# Side-chain chemistry at a minibinder interface with an EVE domain

A site built from strands and bordered by loops asks a helical binder to cover nonpolar surface while accommodating the polar and charged groups beside it. Here the site belonged to an EVE domain protein from Marine Group I, and the binder was a 94-residue miniprotein. All structures and outcomes were computed, and none was tested by experiment.

Target sequence: MAAKTKNHYILVGDRKTWNISLREHVWGFSEKTKGFWTNCQIGDLVAFYVTSPMKKIIGFGIIDQKFENDDLLWTDEKLQKSAIWKYRINLKILHVQNNWRKGISPPKEIILNQGRKKFLLLCFIL

Starting binder sequence: MEEKIEKFLKELRKFIYKEKSKLKNLSPENLKKLAKKVSKKVKEVLGEEQEAPTVLLLAMGFAEAKSFEEGVKLFKKYYKLYLREVGVEKLEEN

A model of the two together, with the target as the first chain:
């Protein structure tokens, strides 16, 4: 088996975005964030971060497919009638908190650098 | 594969409780020290790329838990779900 270094990502979105993504088991990247989509691999761990006011990591899963799709899915895409996040991944959801308030509050700098660095920064969540 | 994951998790639980017994109390500071020791142990056994998943899943378990024992139980549950999906090569070789 040819192995690449596994990466881990924090996927950042608001409540509306996560409601849709968890229902559909999919996440999307824009042209601006395509680099993360290009670099991610099947089997990579992803954490689900909900932005303000929640500011919590509410669950985690595994990337189990990568694909492109310009069908409108998220609320902002439908409002703008434009595929904003066409570089997509399927999420194999392993766990989501029943009460999102019981999630983890990560340091702000980790959120600002999502998917760009080795997950050493997650060691500071505790 | 399943047996190797269970064996690893059993040994990790033993390690967690051994390190817990060395702590004066379960203050947030001491729990953070414990998490670092557990992640270092996982790094030694499974490789560096598993350090961050370990920290995340420890944090997830203990955030949900009402006790240390429940926190360890939830951590093992979540880590088992994770390990099943990623097929860690070092476990498969043994």

The starting binder met the target through helices 3 and 4. A script chose the swaps, and each mutant was made from the running best and compared with it.

## Helix 4 and the adjoining face of helix 3

The first mutant combined Y to F at position 78, Y to R at position 82 and E to K at position 89. In helix 4, Y78 had packed against target F60 and H95, hydrogen bonding to the latter, and Y82 had covered target L45 and I62. E89, in helix 5, had no lasting contact. Predicted affinity was higher, and all three swaps were kept. In a shifted pose, F78 retained the packing without the hydrogen bond, R82 only grazed the target and K89 stayed free. Binder L56 and V86 gained target A47 and G43, respectively, so the benefit may have come from reseating the helices.

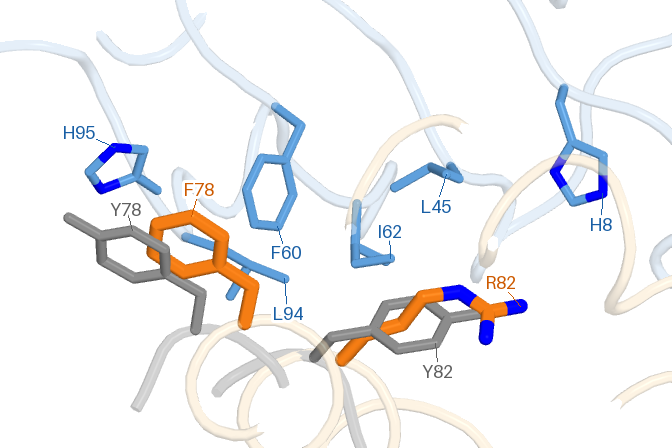
Y to R at position 82 and Y to F at position 78 near target L45, F60, I62 and H95, with old side chains gray, new ones orange and target residues blue. Throughout, dashed lines are the polar contacts of just the one model drawn; the text follows the consensus of the predictions, so the two can differ.

Two helix 3 swaps followed, E to R at position 48 and E to I at position 64. E48 had no steady partner, whereas E64 had hydrogen bonded to target H95 and rested against Q97. The calculation strongly disfavored this mutant. No reliable pose emerged, plausibly because an isoleucine side chain cannot accept a hydrogen bond.

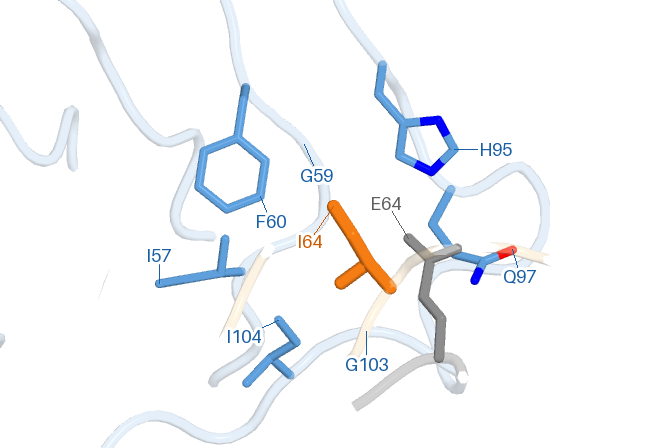
E to I at position 64, with target F60, H95, Q97 and I104.

Another mutant carried A to V at position 52, L to M at position 56 and E to Q at position 64. A52 had brushed target H8, L56 had covered target L45, A47 and I57, and E64 had engaged target H95 and Q97. It was a much poorer predicted binder. V52 reached target H8, K118 and L121, M56 exchanged target I57 for L121, and Q64 hydrogen bonded to both target H95 and Q97. These contacts did not readily explain the drop, although losing the branched leucine or the negative charge may have mattered.

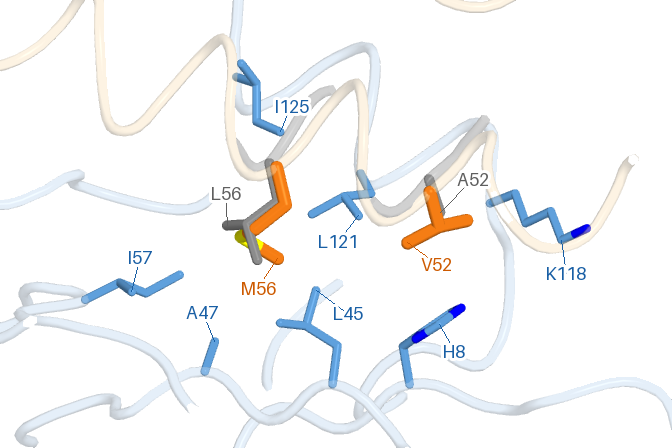
L to M at position 56 and A to V at position 52, with target H8, L45, I57 and L121.

A to E at position 35, a helix 2 site without steady contact, was combined with L to I at position 56 and E to A at position 64. L56 had lain on the target's nonpolar strand residues, and E64 had bonded to target H95. Predicted affinity was far lower, and the binder could not be placed with confidence. Alanine lacks the carboxylate and isoleucine branches closer to the backbone than leucine, so either could have unsettled helix 3.

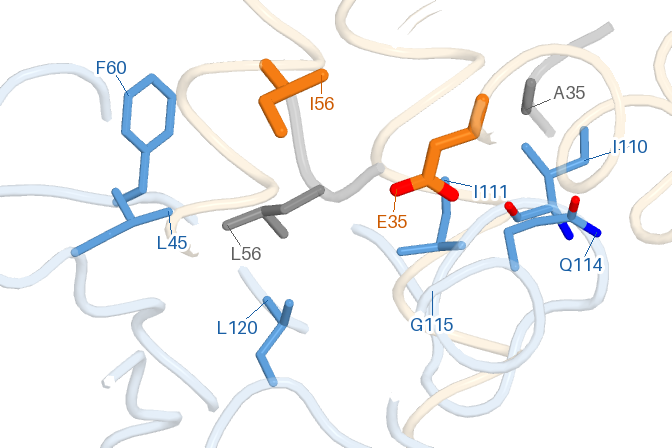
L to I at position 56 and A to E at position 35, laid onto the earlier design's pose, with target L45, F60, I110 and Q114.

## The flanks of helix 3 and the neighboring strand contacts

The next swaps were S to I at position 39 and A to S at position 63. S39, in helix 2, had no stable contact, and A63 had skimmed target Q97, K102 and I104. The pair was predicted to be beneficial and entered the running best. Neither residue gained a partner, but the pose moved: binder V55 met target P107, E109 and I110, while binder A59 eased off target I104. Any effect was probably indirect.

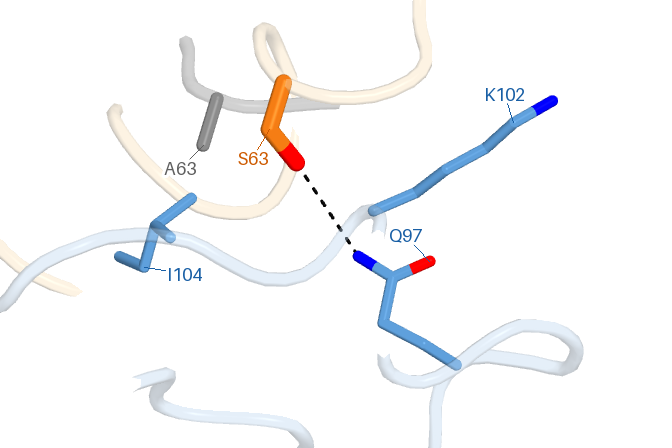
A to S at position 63, with target Q97, K102 and I104.

A to F at position 59 and L to F at position 81 enlarged two peripheral residues. A59 had lightly touched target I104 and P107, as L81 had target L94. Predicted affinity fell sharply. F59 packed against target P107, F81 remained marginal and binder E64 added packing on target H95. The contacts offered no clear cause.

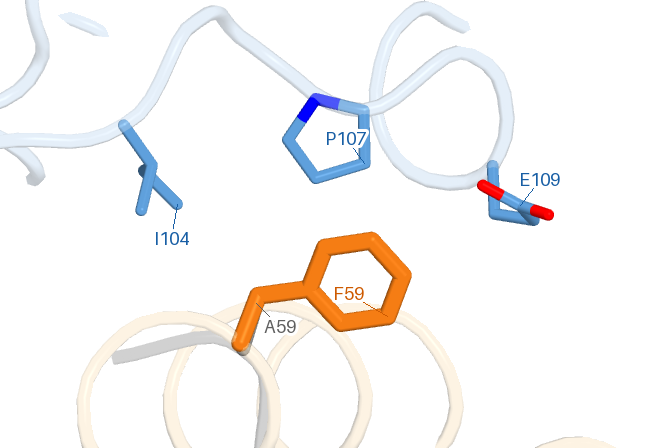
A to F at position 59, with target I104, P107 and E109.

L to G at position 56 was paired with F to L at position 78. L56 had by then contacted target L45, A47, I57, I110 and F119, while F78 lay against target F60 and H95. The swaps were predicted to be highly deleterious and gave no dependable pose. Glycine removes the side chain and tends to destabilize helices, a likely cause, though loss of the ring at 78 may have contributed.

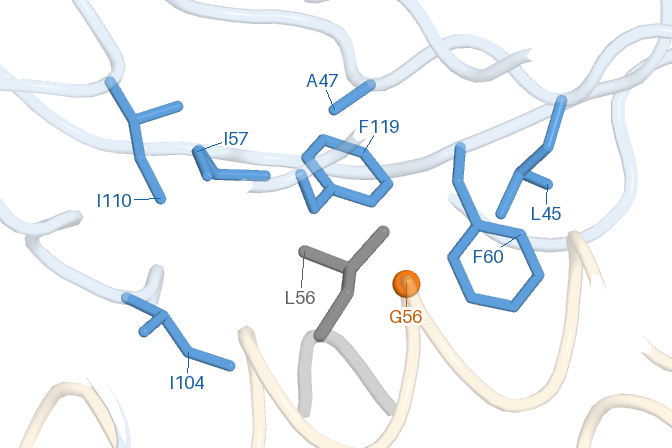
L to G at position 56, with target L45, A47, I57, I110 and F119.

The following mutant introduced L to F at position 57 and R to Y at position 82. Binder L57 had touched target F60, and R82 had touched target L45. The calculation favored it, and it became the running best. F57 spanned target L45 and F60, and the restored Y82 covered target L45 and I62. Binder L56, L81 and E85 also gained target F60, L94 and I62, respectively. The two rings probably filled out the packing over the nonpolar strands, although their contributions were not separated.

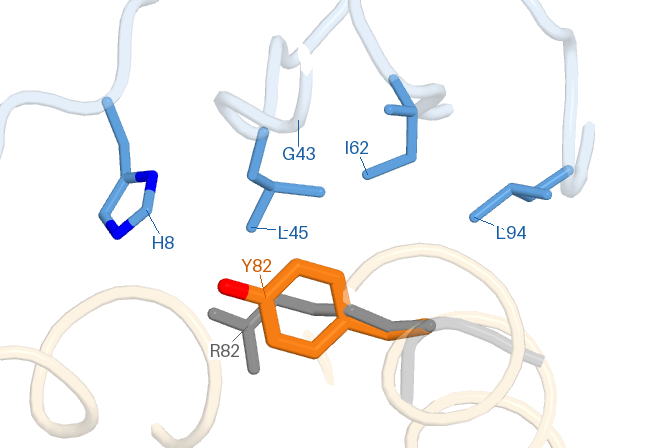
R to Y at position 82, with target L45, I62 and L94.

Y to F at position 82 came with E to K at position 85. Y82 had covered target L45 and I62, while E85 had packed against target I62, K92 and L94 and formed a salt bridge with that lysine. Predicted affinity was lower. The pose shifted, with F82 keeping its partners and adding target T5, and binder L81 losing target L94. K85 placed a positive charge beside target K92, making repulsion the likeliest explanation.

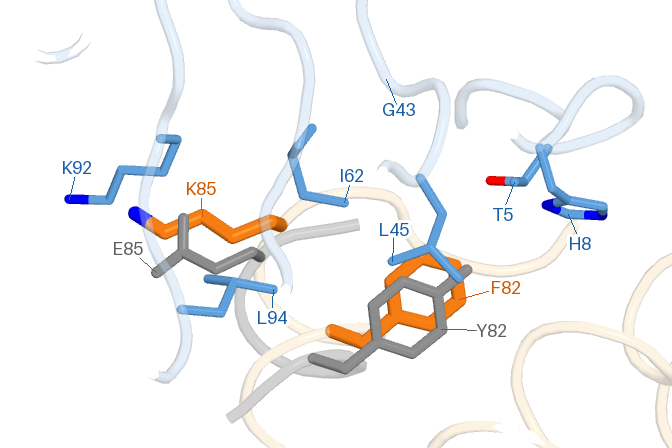
Y to F at position 82 and E to K at position 85, with target L45, I62, K92 and L94.

## The start of helix 3 and the target loops

E to W at position 49 and V to L at position 55 altered residues facing the loops. E49 had grazed target K6 and H8, and V55 had rested on target P107. The result was a far poorer predicted binder. W49 found no steady partner, and L55 moved to target F124. Binder M60 and S63 gained contacts in the new pose, but helix 4 lost packing on target L94 and G43, which may have outweighed them.

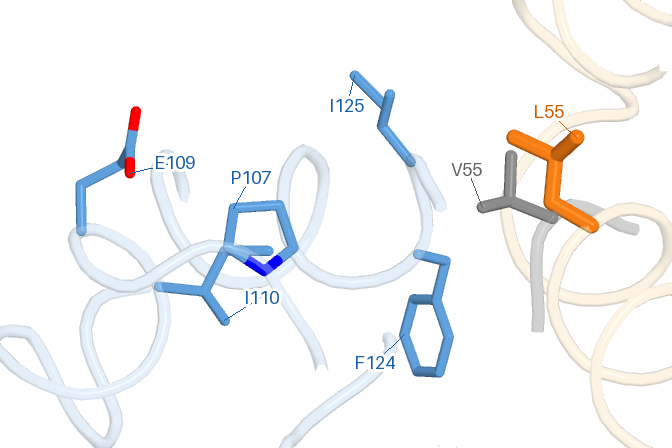
V to L at position 55, with target P107, I110 and F124.

Next came P to Y at position 53 and L to I at position 81. P53 had sat against target H8 and L45, and L81 against target L94. This combination was strongly disfavored by the calculation. Both new residues kept those partners, but binder L56 lost target A47 and binder F57 lost target L45. The bulky tyrosine may have propped helix 3 away from the strands.

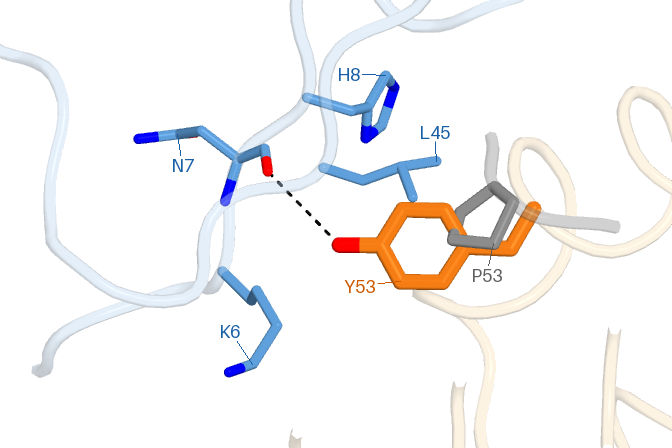
P to Y at position 53, with target K6, N7, H8 and L45.

P to Q at position 53 was then tried with A to V at position 59. The proline had contacted target H8 and L45, while the alanine had scarcely reached target I104. The swaps were predicted to be deleterious. In an altered pose, Q53 kept both partners and hydrogen bonded to target H8, and V59 met target I104, F124 and I125. The added contacts did not account for the loss, though partly burying a polar amide may have carried a cost.

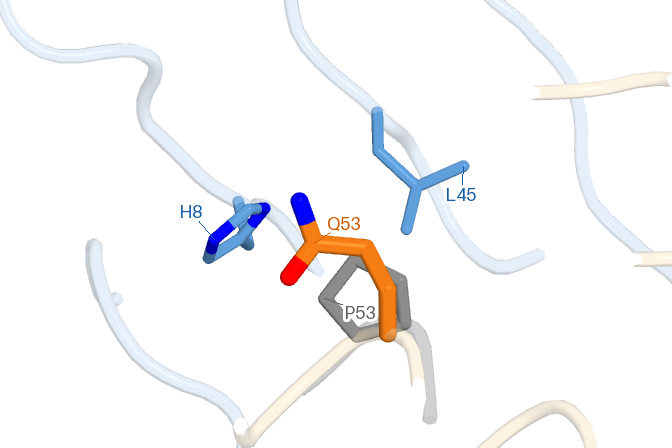
P to Q at position 53, with target H8 and L45.

A triple mutant joined P to A at position 53, A to W at position 59 and F to Y at position 78. P53 had packed against target H8 and L45, A59 had lain near target I104, and F78 had covered target F60 and H95. Predicted affinity was much lower. A53 barely reached target L45, W59 spread over target I57, I104 through P107 and F124, and Y78 kept its packing. The binder shifted and its E64 lost target H95 and Q97, suggesting that the tryptophan's contacts could not replace those given up.

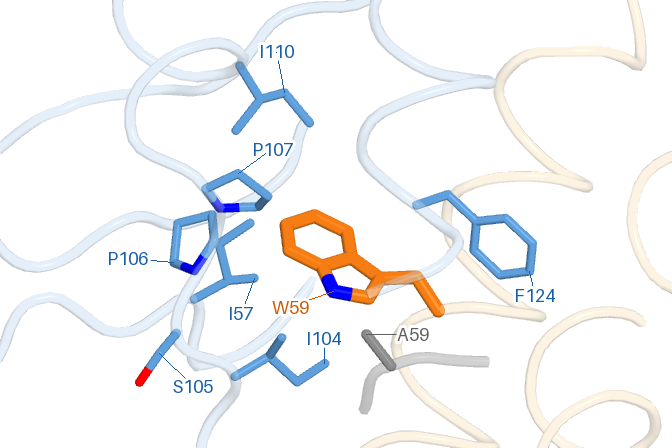
A to W at position 59, with target I57, I104, P107 and F124.

I to H at position 39, P to M at position 53 and V to N at position 86 were made together. I39 had no regular partner, P53 had touched target H8 and L45, and V86 had touched target G43 and I62. The calculation heavily disfavored the mutant. As the pose changed, H39 bonded to the backbone of target F119 and L121, M53 retained only target L45, and binder E85 lost target I62. N86 kept the valine's partners, but its amide was probably a poorer match for that nonpolar spot.

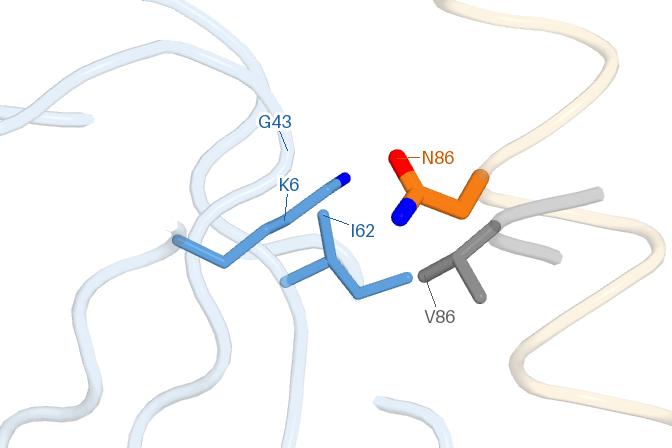
V to N at position 86, with target K6, G43 and I62.

Within helix 3, E to F at position 51 accompanied P to N at position 53 and E to D at position 64. E51 had brushed target K118, P53 had lain on target H8 and L45, and E64 had hydrogen bonded to target H95 and Q97. Predicted affinity dropped steeply. F51 made no lasting contact, N53 bonded to target H8 while staying on L45, and D64 bonded only to target Q97. Aspartate was perhaps too short to bridge both partners, and helix 4 also lost some packing.

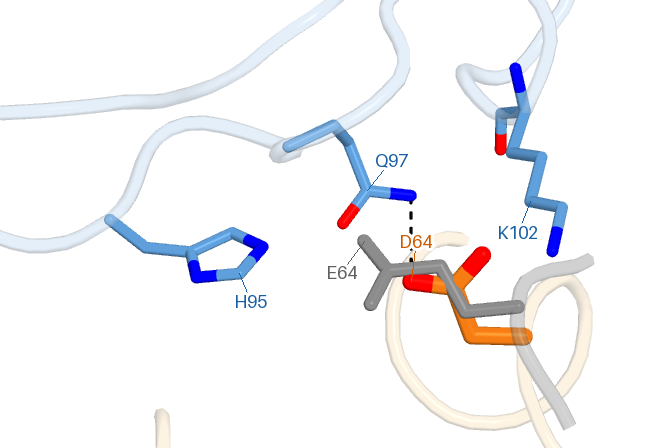
E to D at position 64, with target H95, Q97 and K102.

## The strand surface

M to F at position 60 was combined with V to H at position 86. Binder M60 had lain across target G59, F60, Q97 and I104, and V86 against target G43 and I62. This mutant was a poorer predicted binder. The new phenylalanine added target I57, I58 and H95, while H86 left target I62, touched target K6 and bonded to the backbone of target G43. A rigid ring may have fitted less well than flexible methionine, or the valine's packing may have been missed.

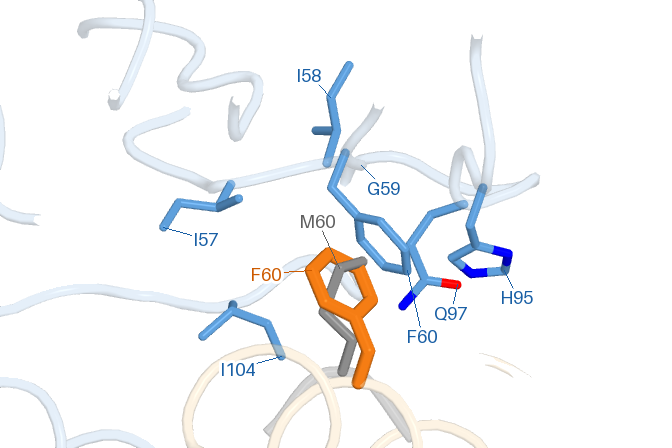
M to F at position 60, with target I57, G59, F60, H95 and I104.

P to Y at position 53 recurred alongside L to R at position 56. P53 had contacted target H8 and L45, and L56 had covered target L45, A47, I57 and F60. The pair was predicted to be severely deleterious, with no trustworthy pose. Placing a charge on that nonpolar patch was probably costly, and the tyrosine may have added crowding.

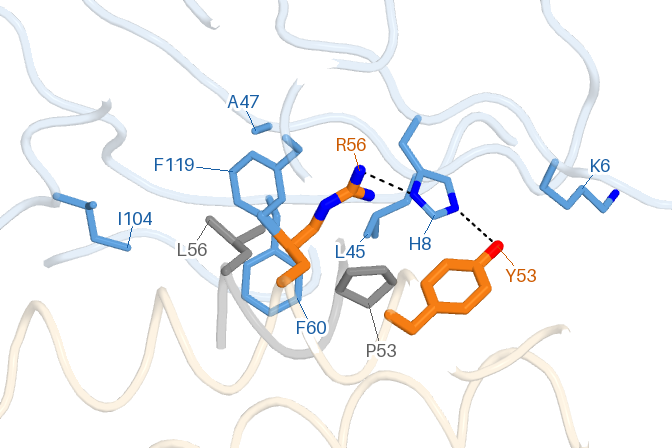
L to R at position 56 and P to Y at position 53, with target H8, L45, A47 and F60.

F to M at position 78 and Y to Q at position 82 replaced two helix 4 rings. F78 had rested on target F60 and H95, and Y82 on target L45 and I62. Predicted affinity was far lower. M78 kept its partners, but Q82 merely skirted target L94, and in the shifted pose helix 3 lost contacts with target A47, L45 and H95. Because arginine had earlier been tolerated at 82 alongside F78, removing both rings at once may have been the problem.

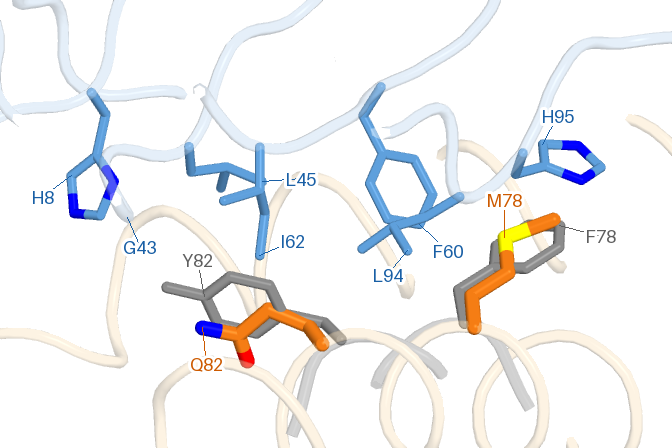
Y to Q at position 82 and F to M at position 78, with target L45, F60, I62 and H95.

## The whole interface

The overall best was the mutant that introduced F57 and restored Y82, a far better predicted binder than the start, with a confidently modelled interface. It differed from the start by I39, F57, S63, F78 and K89.

Final binder sequence: MEEKIEKFLKELRKFIYKEKSKLKNLSPENLKKLAKKVIKKVKEVLGEEQEAPTVLFLAMGFSEAKSFEEGVKLFKKFYKLYLREVGVKKLEEN

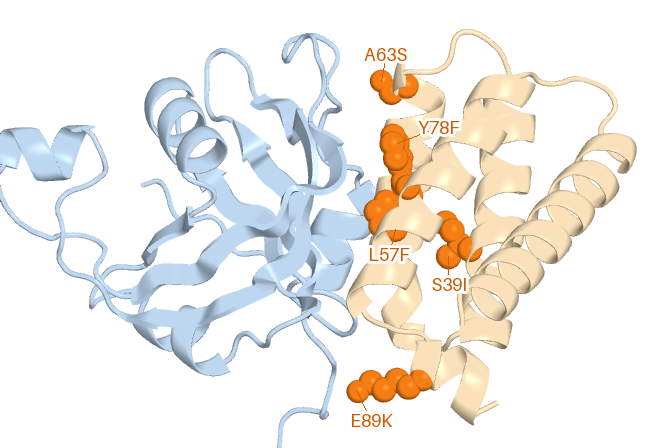
The final complex, with the target pale blue, the binder pale orange and side chains that differ from the start as orange spheres.

No swap was tested alone, so the preferences at individual positions remain inferences. On helix 3, the predictions favored a nonpolar face: compact P53 against target H8 and L45, L56 over target L45, A47, I57 and F60, aromatic F57 across target L45 and F60, and flexible M60 between target G59 and I104. On helix 4, they favored F78 against target F60 and H95 and Y82 over target L45 and I62, flanked by aliphatic L81 and V86. Two glutamates completed the interface, with binder E64 hydrogen bonding to target H95 and Q97 and binder E85 pairing with target K92.

The calculation disfavored every mutant that replaced binder P53, L56 or E64, enlarged A59, made position 86 polar or set a positive charge at 85. Larger side chains often added contacts without raising predicted affinity. Overall, the predictions favored close nonpolar packing by both helices across the strands, with matched polar partners at the edges.